Side-chain changes in a nanobody directed at a bacterial DUF1330 protein

An exposed helical surface poses a mixed chemical problem: charged and polar groups, already well served by water, lie among small nonpolar patches, and a binder must cover the patches while offering partners to any polar atoms it buries. The site considered here is such a surface on a bacterial DUF1330 domain-containing protein, and the binder is a 126-residue nanobody. All structures and binding outcomes described below come from computation, not from measurement.

Target sequence: MAKAYVVAMLKINDAQAMGPYMTAVETTVTDHGGRYLVRGGAQHYTEGDPNPVAVVLEFPDSDSAIEWKSSGAYQEILPFRLDNSEGPLVICDGV

Starting nanobody: QVQLVESGGGSVQAGGSLRLSCAASGNTISRYDVGWFRQAPGKEREGVAALGGKSGSTYYADSVKGRFTVSLDNAKNTVYLQMNSLKPEDTALYYCAAGAGISRRQILKARFYHYWGQGTQVTVSA

Backbone model:
């Protein structure tokens, strides 16, 4: 089974208000078997004027990633990110 | 945390109308994307209508477009599903559901929603 990836390009509008999300999000990810591969790392080349914060999560499969996204623990903290940042996010299959 | 309770179901003849209510407590419903889903006996649960929390946009399955309307009453913390021109194939148990951060491509897919009501039955006789 292919692994699944959460890929996001975010612009953070209020870093202090993101605090509750940043404090709790990693535990929500690891509880569903996920891990960060990219978490705001330096961008060495860009095309298309992307948002400045790149995030990549890896999950064992797409079901795990979707269960994470819809989980109670994640849904409780998600508004802190949605209210204080913007940008695209996708869950997709790896090769 | 949000709790959802549906009401307004019942029996109606084909061509009739019903309005379903999804009353929310514990949090402000407009913070969430809200979807209406239905499940008929022997069938999979399907999305019929949804309201985007941030955008305010409405979405409809092709089978109900022009007949169903979703709306929000912020003062009552309640989302409605107005169902007009009802058909026997609309017979189902209707659920409302809520979740945050659901894109328009996924907004009619049940698996992306975390909070669910217990459902209200709609029966449309020929």
């Amino acid at each position: 089974m292919a692994k699944a990836y959460v890929v996001a390009m975010l612009k953070i509008n209020d870093a202090q208000a993101m605090g509750p999300y940043m404090t709790a999000v990693e535990t929500t990810v690891t509880d569903h078997g996920g891990r960060y591969l990219v978490r705001g790392g330096a961008q060495h080349y860009t095309e298309g004027d992307p948002n400045p914060v790149a995030v990549v999560l890896e999950f064992p499969d797409s079901d795990s990633a979707i269960e994470w996204k819809s989980s109670g623990a994640y849904q409780e903290i998600l508004p802190f990110r949605l209210d204080n940042s913007e940008g695209p996010l996708v869950i997709c299959d790896g090769v | 945390q949000v709790q959802l309770v549906e009401s307004g179901g019942g029996s109606v003849q084909a061509g009739g109308s019903l309005r379903l209510s999804c009353a929310a407590s514990g949090n402000t419903i407009s913070r969430y994307d809200v979807g209406w889903f239905r499940q008929a006996p022997g069938k999979e649960r399907e999305g019929v209508a949804a309201l985007g929390g941030k955008s305010g946009s409405t979405y409809y399955a092709d089978s109900v477009k022009g007949r169903f309307t979703v709306s929000l009453d912020n003062a009552k913390n309640t989302v409605y599903l107005q169902m007009n021109s009802l058909k026997p194939e609309d017979t189902a148990l209707y659920y409302c559901a809520a979740g945050a951060g659901i894109s328009r491509r996924q907004i009619l897919k049940a698996r992306f929603y975390h909070y669910w009501g217990q459902g209200t039955q709609v029966t449309v006789s020929a």

Numbering is sequential along each chain and follows no antibody scheme. The starting nanobody engages mainly through its third binding loop, CDR3. The backbone of A100 hydrogen-bonds to target K69 and Q75, and that of G101 to K69. Binder R111 pairs with target D63, R111 and F112 rest against target I66, and H114 lies over target S70, S71 and G72. Each step applies one or more changes to the incumbent, the best nanobody so far.

Step 1 makes R111L, replacing the arginine that forms a salt bridge with target D63 and leans on I66. The change is predicted to destabilize the complex greatly. No reliable binding geometry emerges, plausibly because leucine offers nonpolar surface but no charge to meet the aspartate.

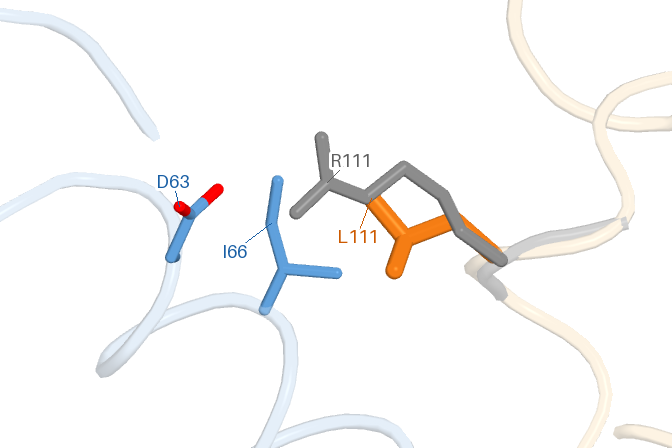
R111L laid onto the earlier pose, with the old side chain gray, the new one orange, and target D63 and I66 blue. Throughout, dashed lines are the polar contacts of just the one model drawn; the discussion ignores those that don't recur across predictions.

Step 2 tries R111V at the same contact with target D63 and I66. The modelled interaction gets much weaker, and the nanobody cannot be placed with confidence. This second aliphatic replacement suggests that hydrophobicity cannot substitute for arginine's reach and charge.

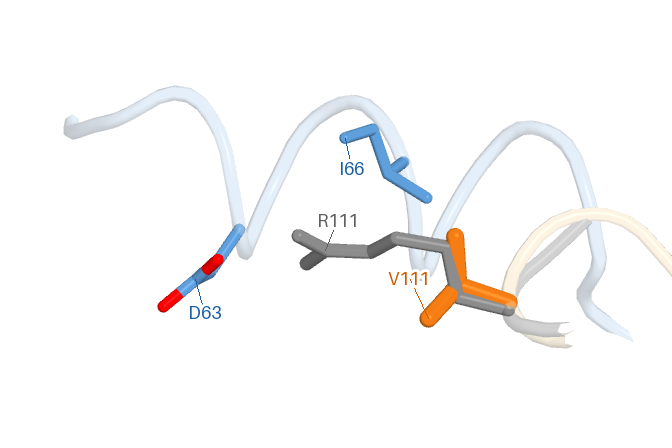
R111V laid onto the earlier pose, beside target D63 and I66.

Step 3 introduces A100Y, where alanine touches target L78 and bonds through its backbone to K69 and Q75. The change is predicted to stabilize the complex and is carried forward. Tyrosine keeps the backbone bond to Q75, loses that to K69, and lies against Q75, L78 and P79. Its ring probably buries a patch that a methyl group leaves mostly exposed.

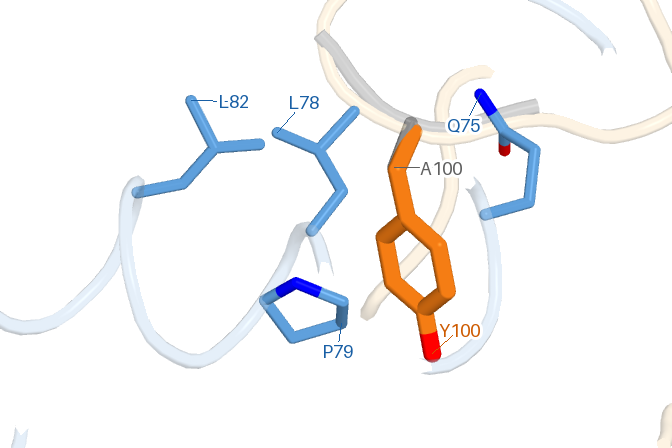
A100Y with target Q75, L78, P79 and L82.

Step 4 combines G99S, K109R and F112L in CDR3. G99 grazes target Q75, K109 has no persistent partner, and F112 contacts target I66. The modelled interaction gets stronger, and all three changes enter the incumbent. S99 still grazes Q75, R109 brushes I66 and L112 keeps the I66 contact, while a salt bridge from binder R31 to target D83 disappears. These contacts neither explain the gain nor single out one change.

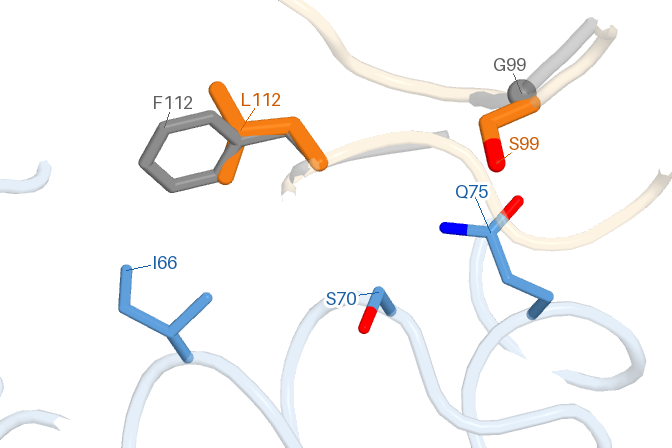
F112L and G99S with target I66, S70 and Q75.

Step 5 makes R109H, L112Y and H114I. The first two positions border target I66, while H114 covers target S70 to G72 and hydrogen-bonds to the backbone of S70 and G72. A large destabilization is predicted, with no dependable pose. Isoleucine cannot reproduce histidine's side-chain hydrogen bonds, although the other changes may also contribute.

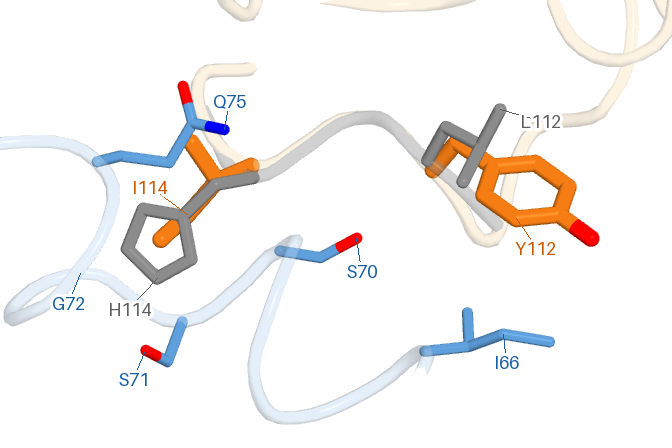
H114I and L112Y with target I66, S70, S71, G72 and Q75.

In step 6, Y115K replaces a CDR3 tyrosine that hydrogen-bonds to target E76. The modelled interaction is essentially unchanged, and the incumbent stays. Lysine finds no lasting partner, despite the nearby acid. Binder H114 gains contact with target Q75 but loses its bond to G72, and binder K54 loses one to the backbone of target L82. The bond to E76 thus appears dispensable.

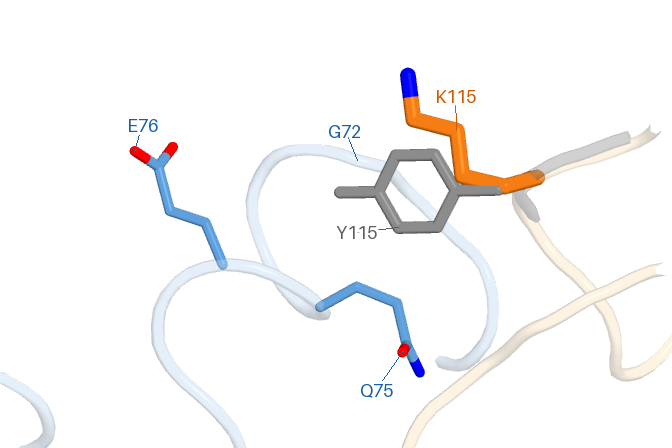
Y115K with target G72, Q75 and E76.

Step 7 pairs G101N, at the backbone bond to target K69, with R111N, at the contact with target D63 and I66. The pair is predicted to destabilize the complex severely. N101 keeps its bond and reaches target L82, whereas N111 trades both contacts for a backbone bond to target S70. Binder R31 regains target D83 and Y100 bonds to K69, but K54 releases L82. Losing the D63 salt bridge is a likely cost, though it is not isolated here.

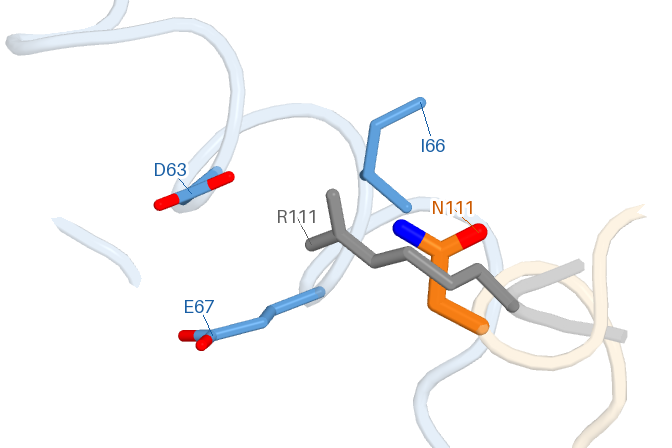
R111N with target D63, I66 and E67.

Step 8 makes S99Q, enlarging a residue that only skims target Q75. The modelled interaction gets far weaker, and no trustworthy pose remains. With so little direct contact to lose, the cause may be crowding or an altered CDR3 shape.

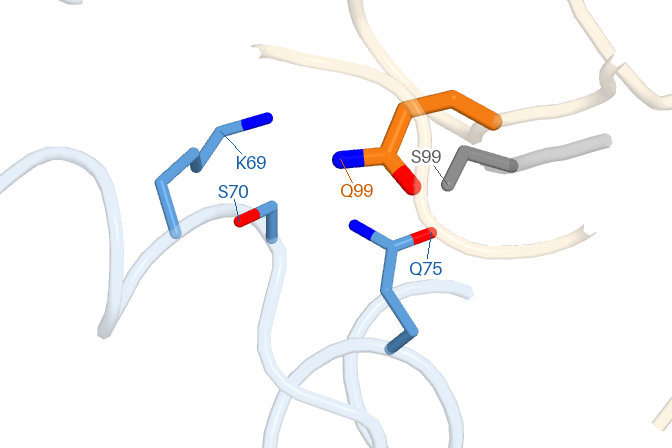
S99Q with target K69, S70 and Q75.

Step 9 applies G101E to the glycine whose backbone bonds to target K69. This is predicted to destabilize the complex greatly. The bond survives, glutamate meets target L82, and binder R31 pairs with target D83, while binder K54 loses its L82 bond. Placing a carboxylate against leucine may be costly, or the loop may need glycine's conformational freedom.

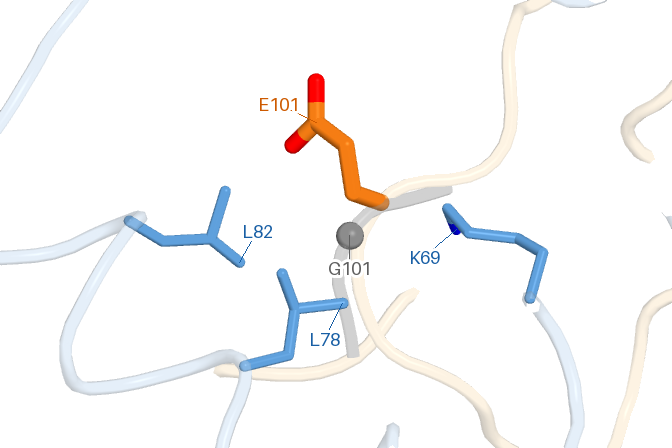
G101E with target K69, L78 and L82.

Step 10 combines S30K, Y100A and H114Y. S30 in CDR1 has no regular contact, Y100 covers target Q75, L78 and P79, and H114 bonds to target S70 and G72. The modelled interaction weakens sharply. K30 stays free, A100 keeps only L78 of that packing, and Y114 covers the same residues as histidine without its hydrogen bonds. The losses at 100 and 114 probably outweigh gains such as binder R31 meeting target D83.

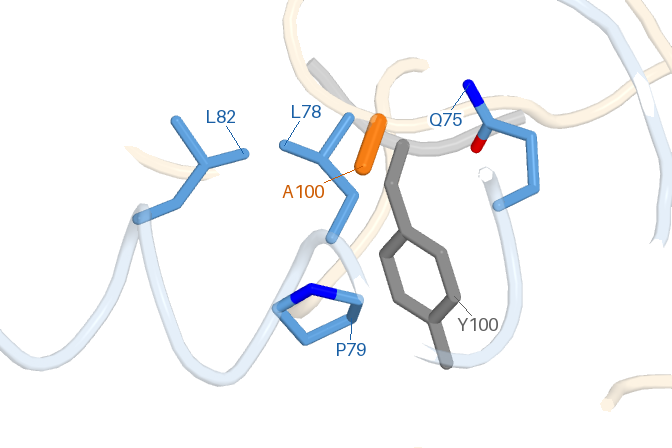
Y100A with target Q75, L78, P79 and L82.

Step 11 makes Y100A alone, removing the ring from target Q75, L78 and P79. The change is predicted to destabilize the complex. Only the backbone bond to Q75 remains, which supports ring packing as tyrosine's contribution. The loss is smaller than in step 10, implying an added cost there from S30K, H114Y or both.

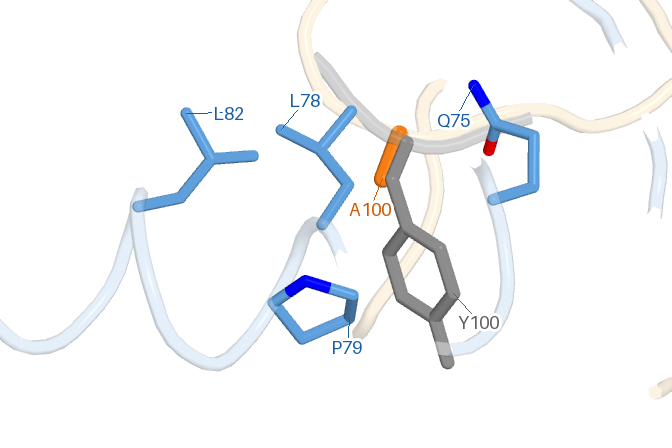
Y100A beside target Q75, L78, P79 and L82.

Step 12 joins Y100T, at that same patch, to R111K, at target D63 and I66. The modelled interaction gets weaker. Threonine adds a hydrogen bond to target Q75 but gives up the packing. Lysine keeps the salt bridge and bonds through its backbone to target S70, while binder R109 takes over its I66 contact. An extra polar bond seems not to repay the lost ring, though lysine may share the cost.

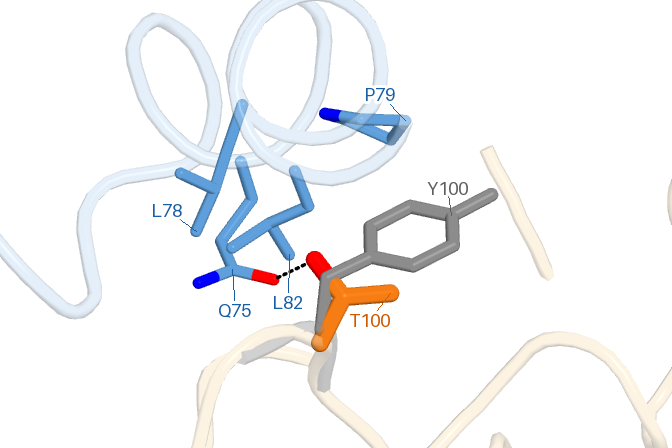
Y100T with target Q75, L78, P79 and L82.

Step 13 makes R31S, Y100K and R111Y. R31 in CDR1 lightly touches target P79, Y100 occupies the patch around it, and R111 pairs with target D63. The set is predicted to destabilize the complex heavily, leaving no credible pose. Removing both the ring at 100 and the charge at 111 is the likely reason.

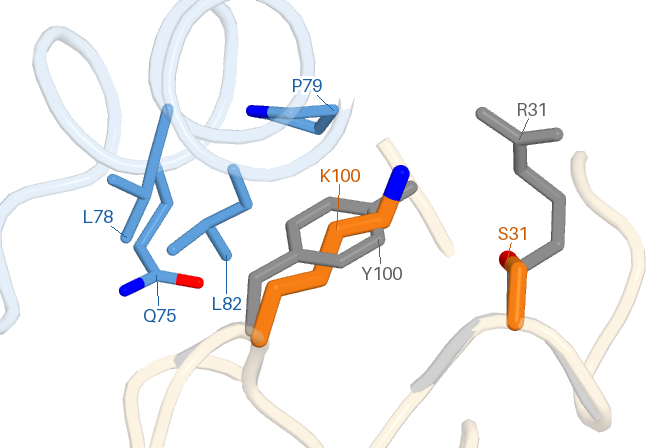
Y100K and R31S laid onto the earlier pose, with target Q75, L78, P79 and L82.

Step 14 introduces S99G, Y100I and Y115F, where S99 and Y100 meet target Q75 and Y115 bonds to target E76. The modelled interaction becomes much weaker. Isoleucine still covers target Q75, L78 and P79 but lacks the backbone bond, and G99 and F115 merely brush Q75. Binder K54 and H114 lose their bonds to target L82 and G72. The branched isoleucine may shift the loop, but its effect cannot be separated from the others.

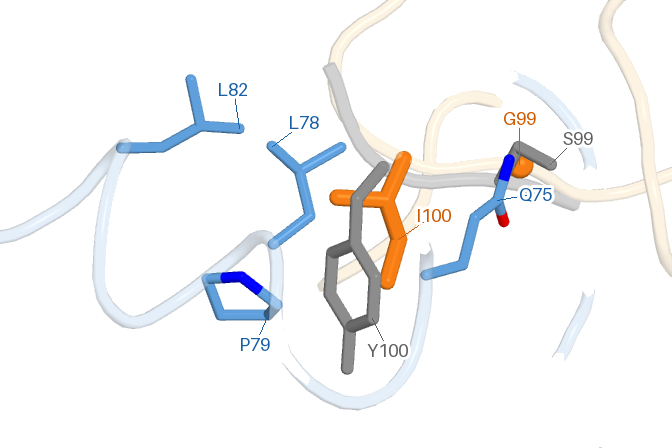
Y100I and S99G with target Q75, L78, P79 and L82.

Step 15 combines Y100F, over target Q75, L78 and P79, with R111I and L112T, which replace the partner of target D63 and both side chains resting on I66. A large destabilization is predicted. Phenylalanine reproduces tyrosine's contacts, I111 holds I66 without the salt bridge, and T112 only grazes target I66 and S70. The cost therefore probably arises at 111, 112 or both.

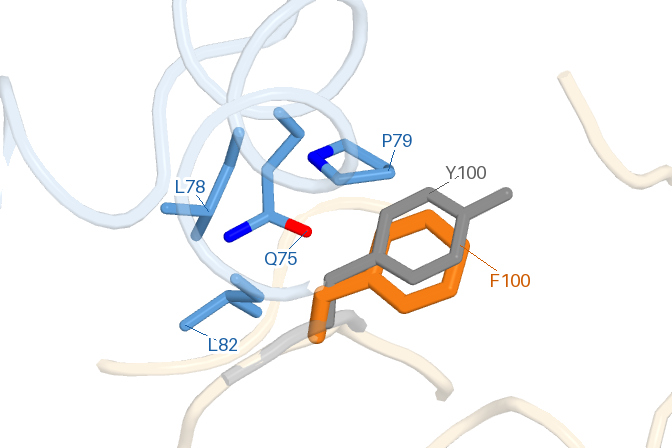
Y100F with target Q75, L78, P79 and L82.

In step 16, S99N alters the light contact with target Q75, and R111K the contact with target D63 and I66. The modelled interaction gets far weaker. Yet lysine retains both partners and asparagine sits more closely against Q75, so the local contacts do not explain the loss. Step 8 hints that a larger residue at 99 contributes.

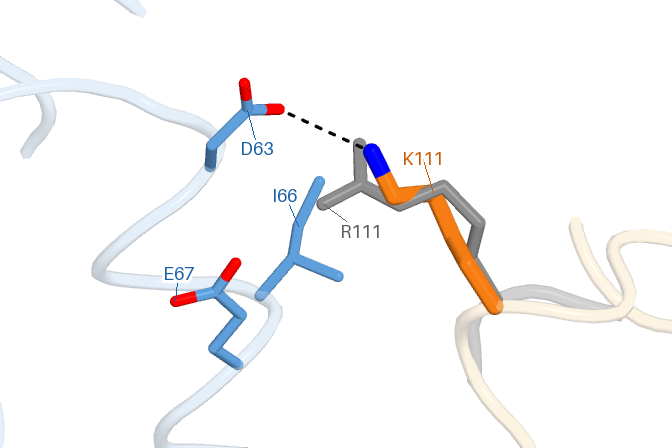
R111K with target D63, I66 and E67.

Step 17 makes R31G in CDR1 and K54Y in CDR2. R31 skims target P79, and K54 hydrogen-bonds to the backbone of target L82. The pair is predicted to destabilize the complex greatly. G31 has no stable contact, while Y54 rests on L82 and bonds to target D83. Removing two positive charges near this aspartate may cost more than the new contacts return.

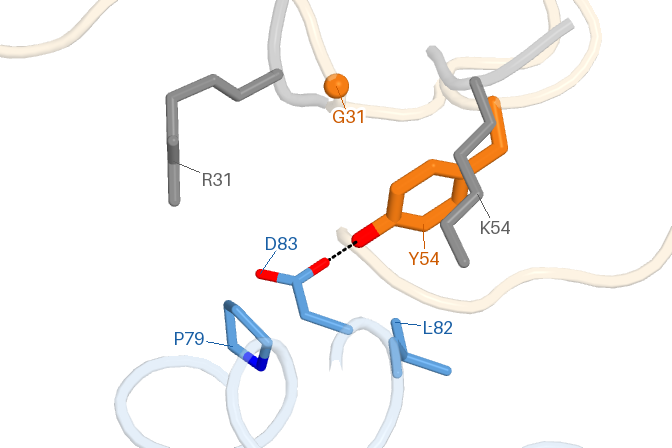
K54Y and R31G with target P79, L82 and D83.

Step 18 pairs Q106E, at a CDR3 position with no persistent target contact, with Y115W, at the hydrogen bond to target E76. The modelled interaction gets stronger, and both changes are kept. E106 remains unengaged, tryptophan lies against target Q75 instead of bonding to E76, and binder H114 loses its packing with target S70. The broad indole may bury more surface, although an indirect effect of E106 is also possible.

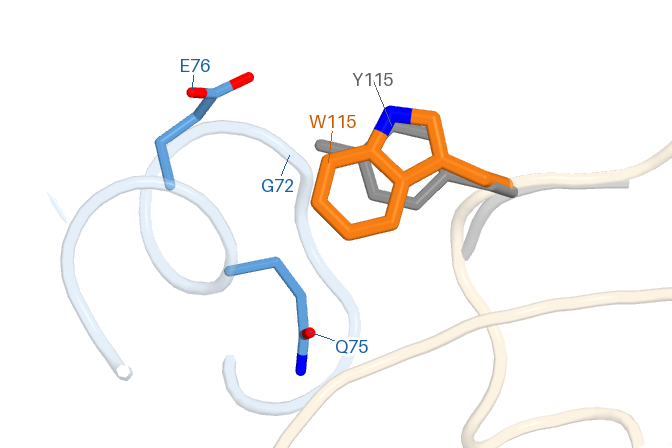
Y115W with target G72, Q75 and E76.

Step 19 makes Y100A and W115Y, replacing two rings that contact target Q75, the first also covering L78 and P79. The changes are predicted to destabilize the complex. A100 keeps only its backbone bond to Q75, and Y115 barely reaches target G72, Q75 and E76. Reduced packing is the probable cause, as in step 11.

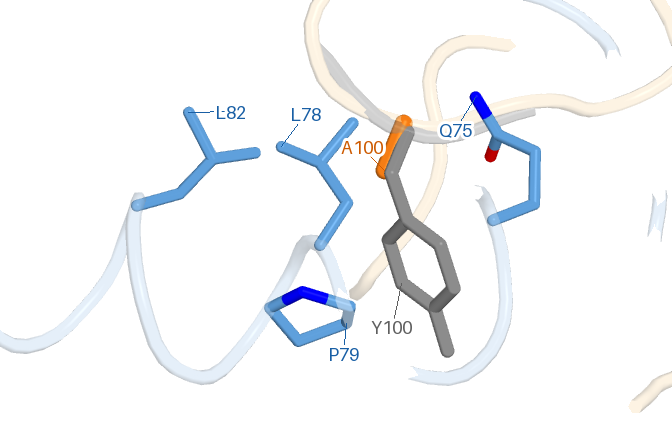
Y100A near target Q75, L78, P79 and L82.

The best design is the incumbent from step 18, carrying G99S, A100Y, Q106E, K109R, F112L and Y115W. Its modelled interaction is far stronger than that of the starting nanobody, and its interface is predicted with confidence.

Final nanobody: QVQLVESGGGSVQAGGSLRLSCAASGNTISRYDVGWFRQAPGKEREGVAALGGKSGSTYYADSVKGRFTVSLDNAKNTVYLQMNSLKPEDTALYYCAASYGISRREILRARLYHWWGQGTQVTVSA

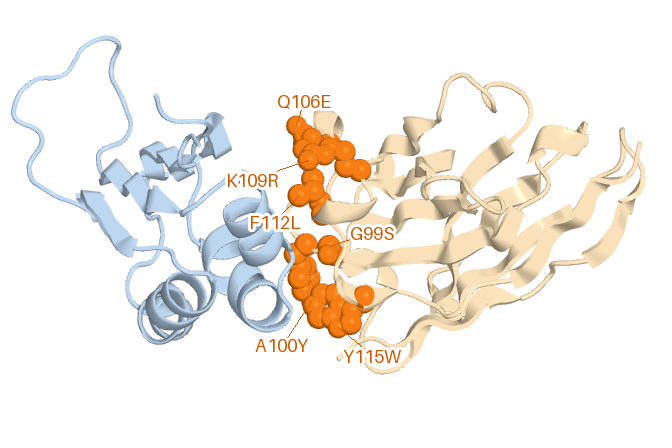
The final complex, with the target pale blue, the binder pale orange and side chains that differ from the start as orange spheres.

For this target, the predictions favor an interface carried by CDR3. The clearest preferences are arginine at binder position 111, pairing with target D63 while lying on I66, and tyrosine at 100, covering target Q75, L78 and P79 with its backbone bond to Q75 intact. Phenylalanine at 100 and lysine at 111 can make similar contacts, but appear only in combinations predicted to be weaker. The ring at 100 is best flanked by small residues, serine or glycine at 99 and glycine at 101, whose backbone bonds to target K69.

With less certainty, because the evidence comes largely from combined changes, the predictions favor leucine at 112 against target I66, histidine at 114 bonding to the target backbone at S70 and G72, tryptophan at 115 against target Q75, and basic residues at 31 and 54. They disfavor uncharged residues at 111, loss of the ring at 100, and larger side chains at 99 or 101, even where those add contacts.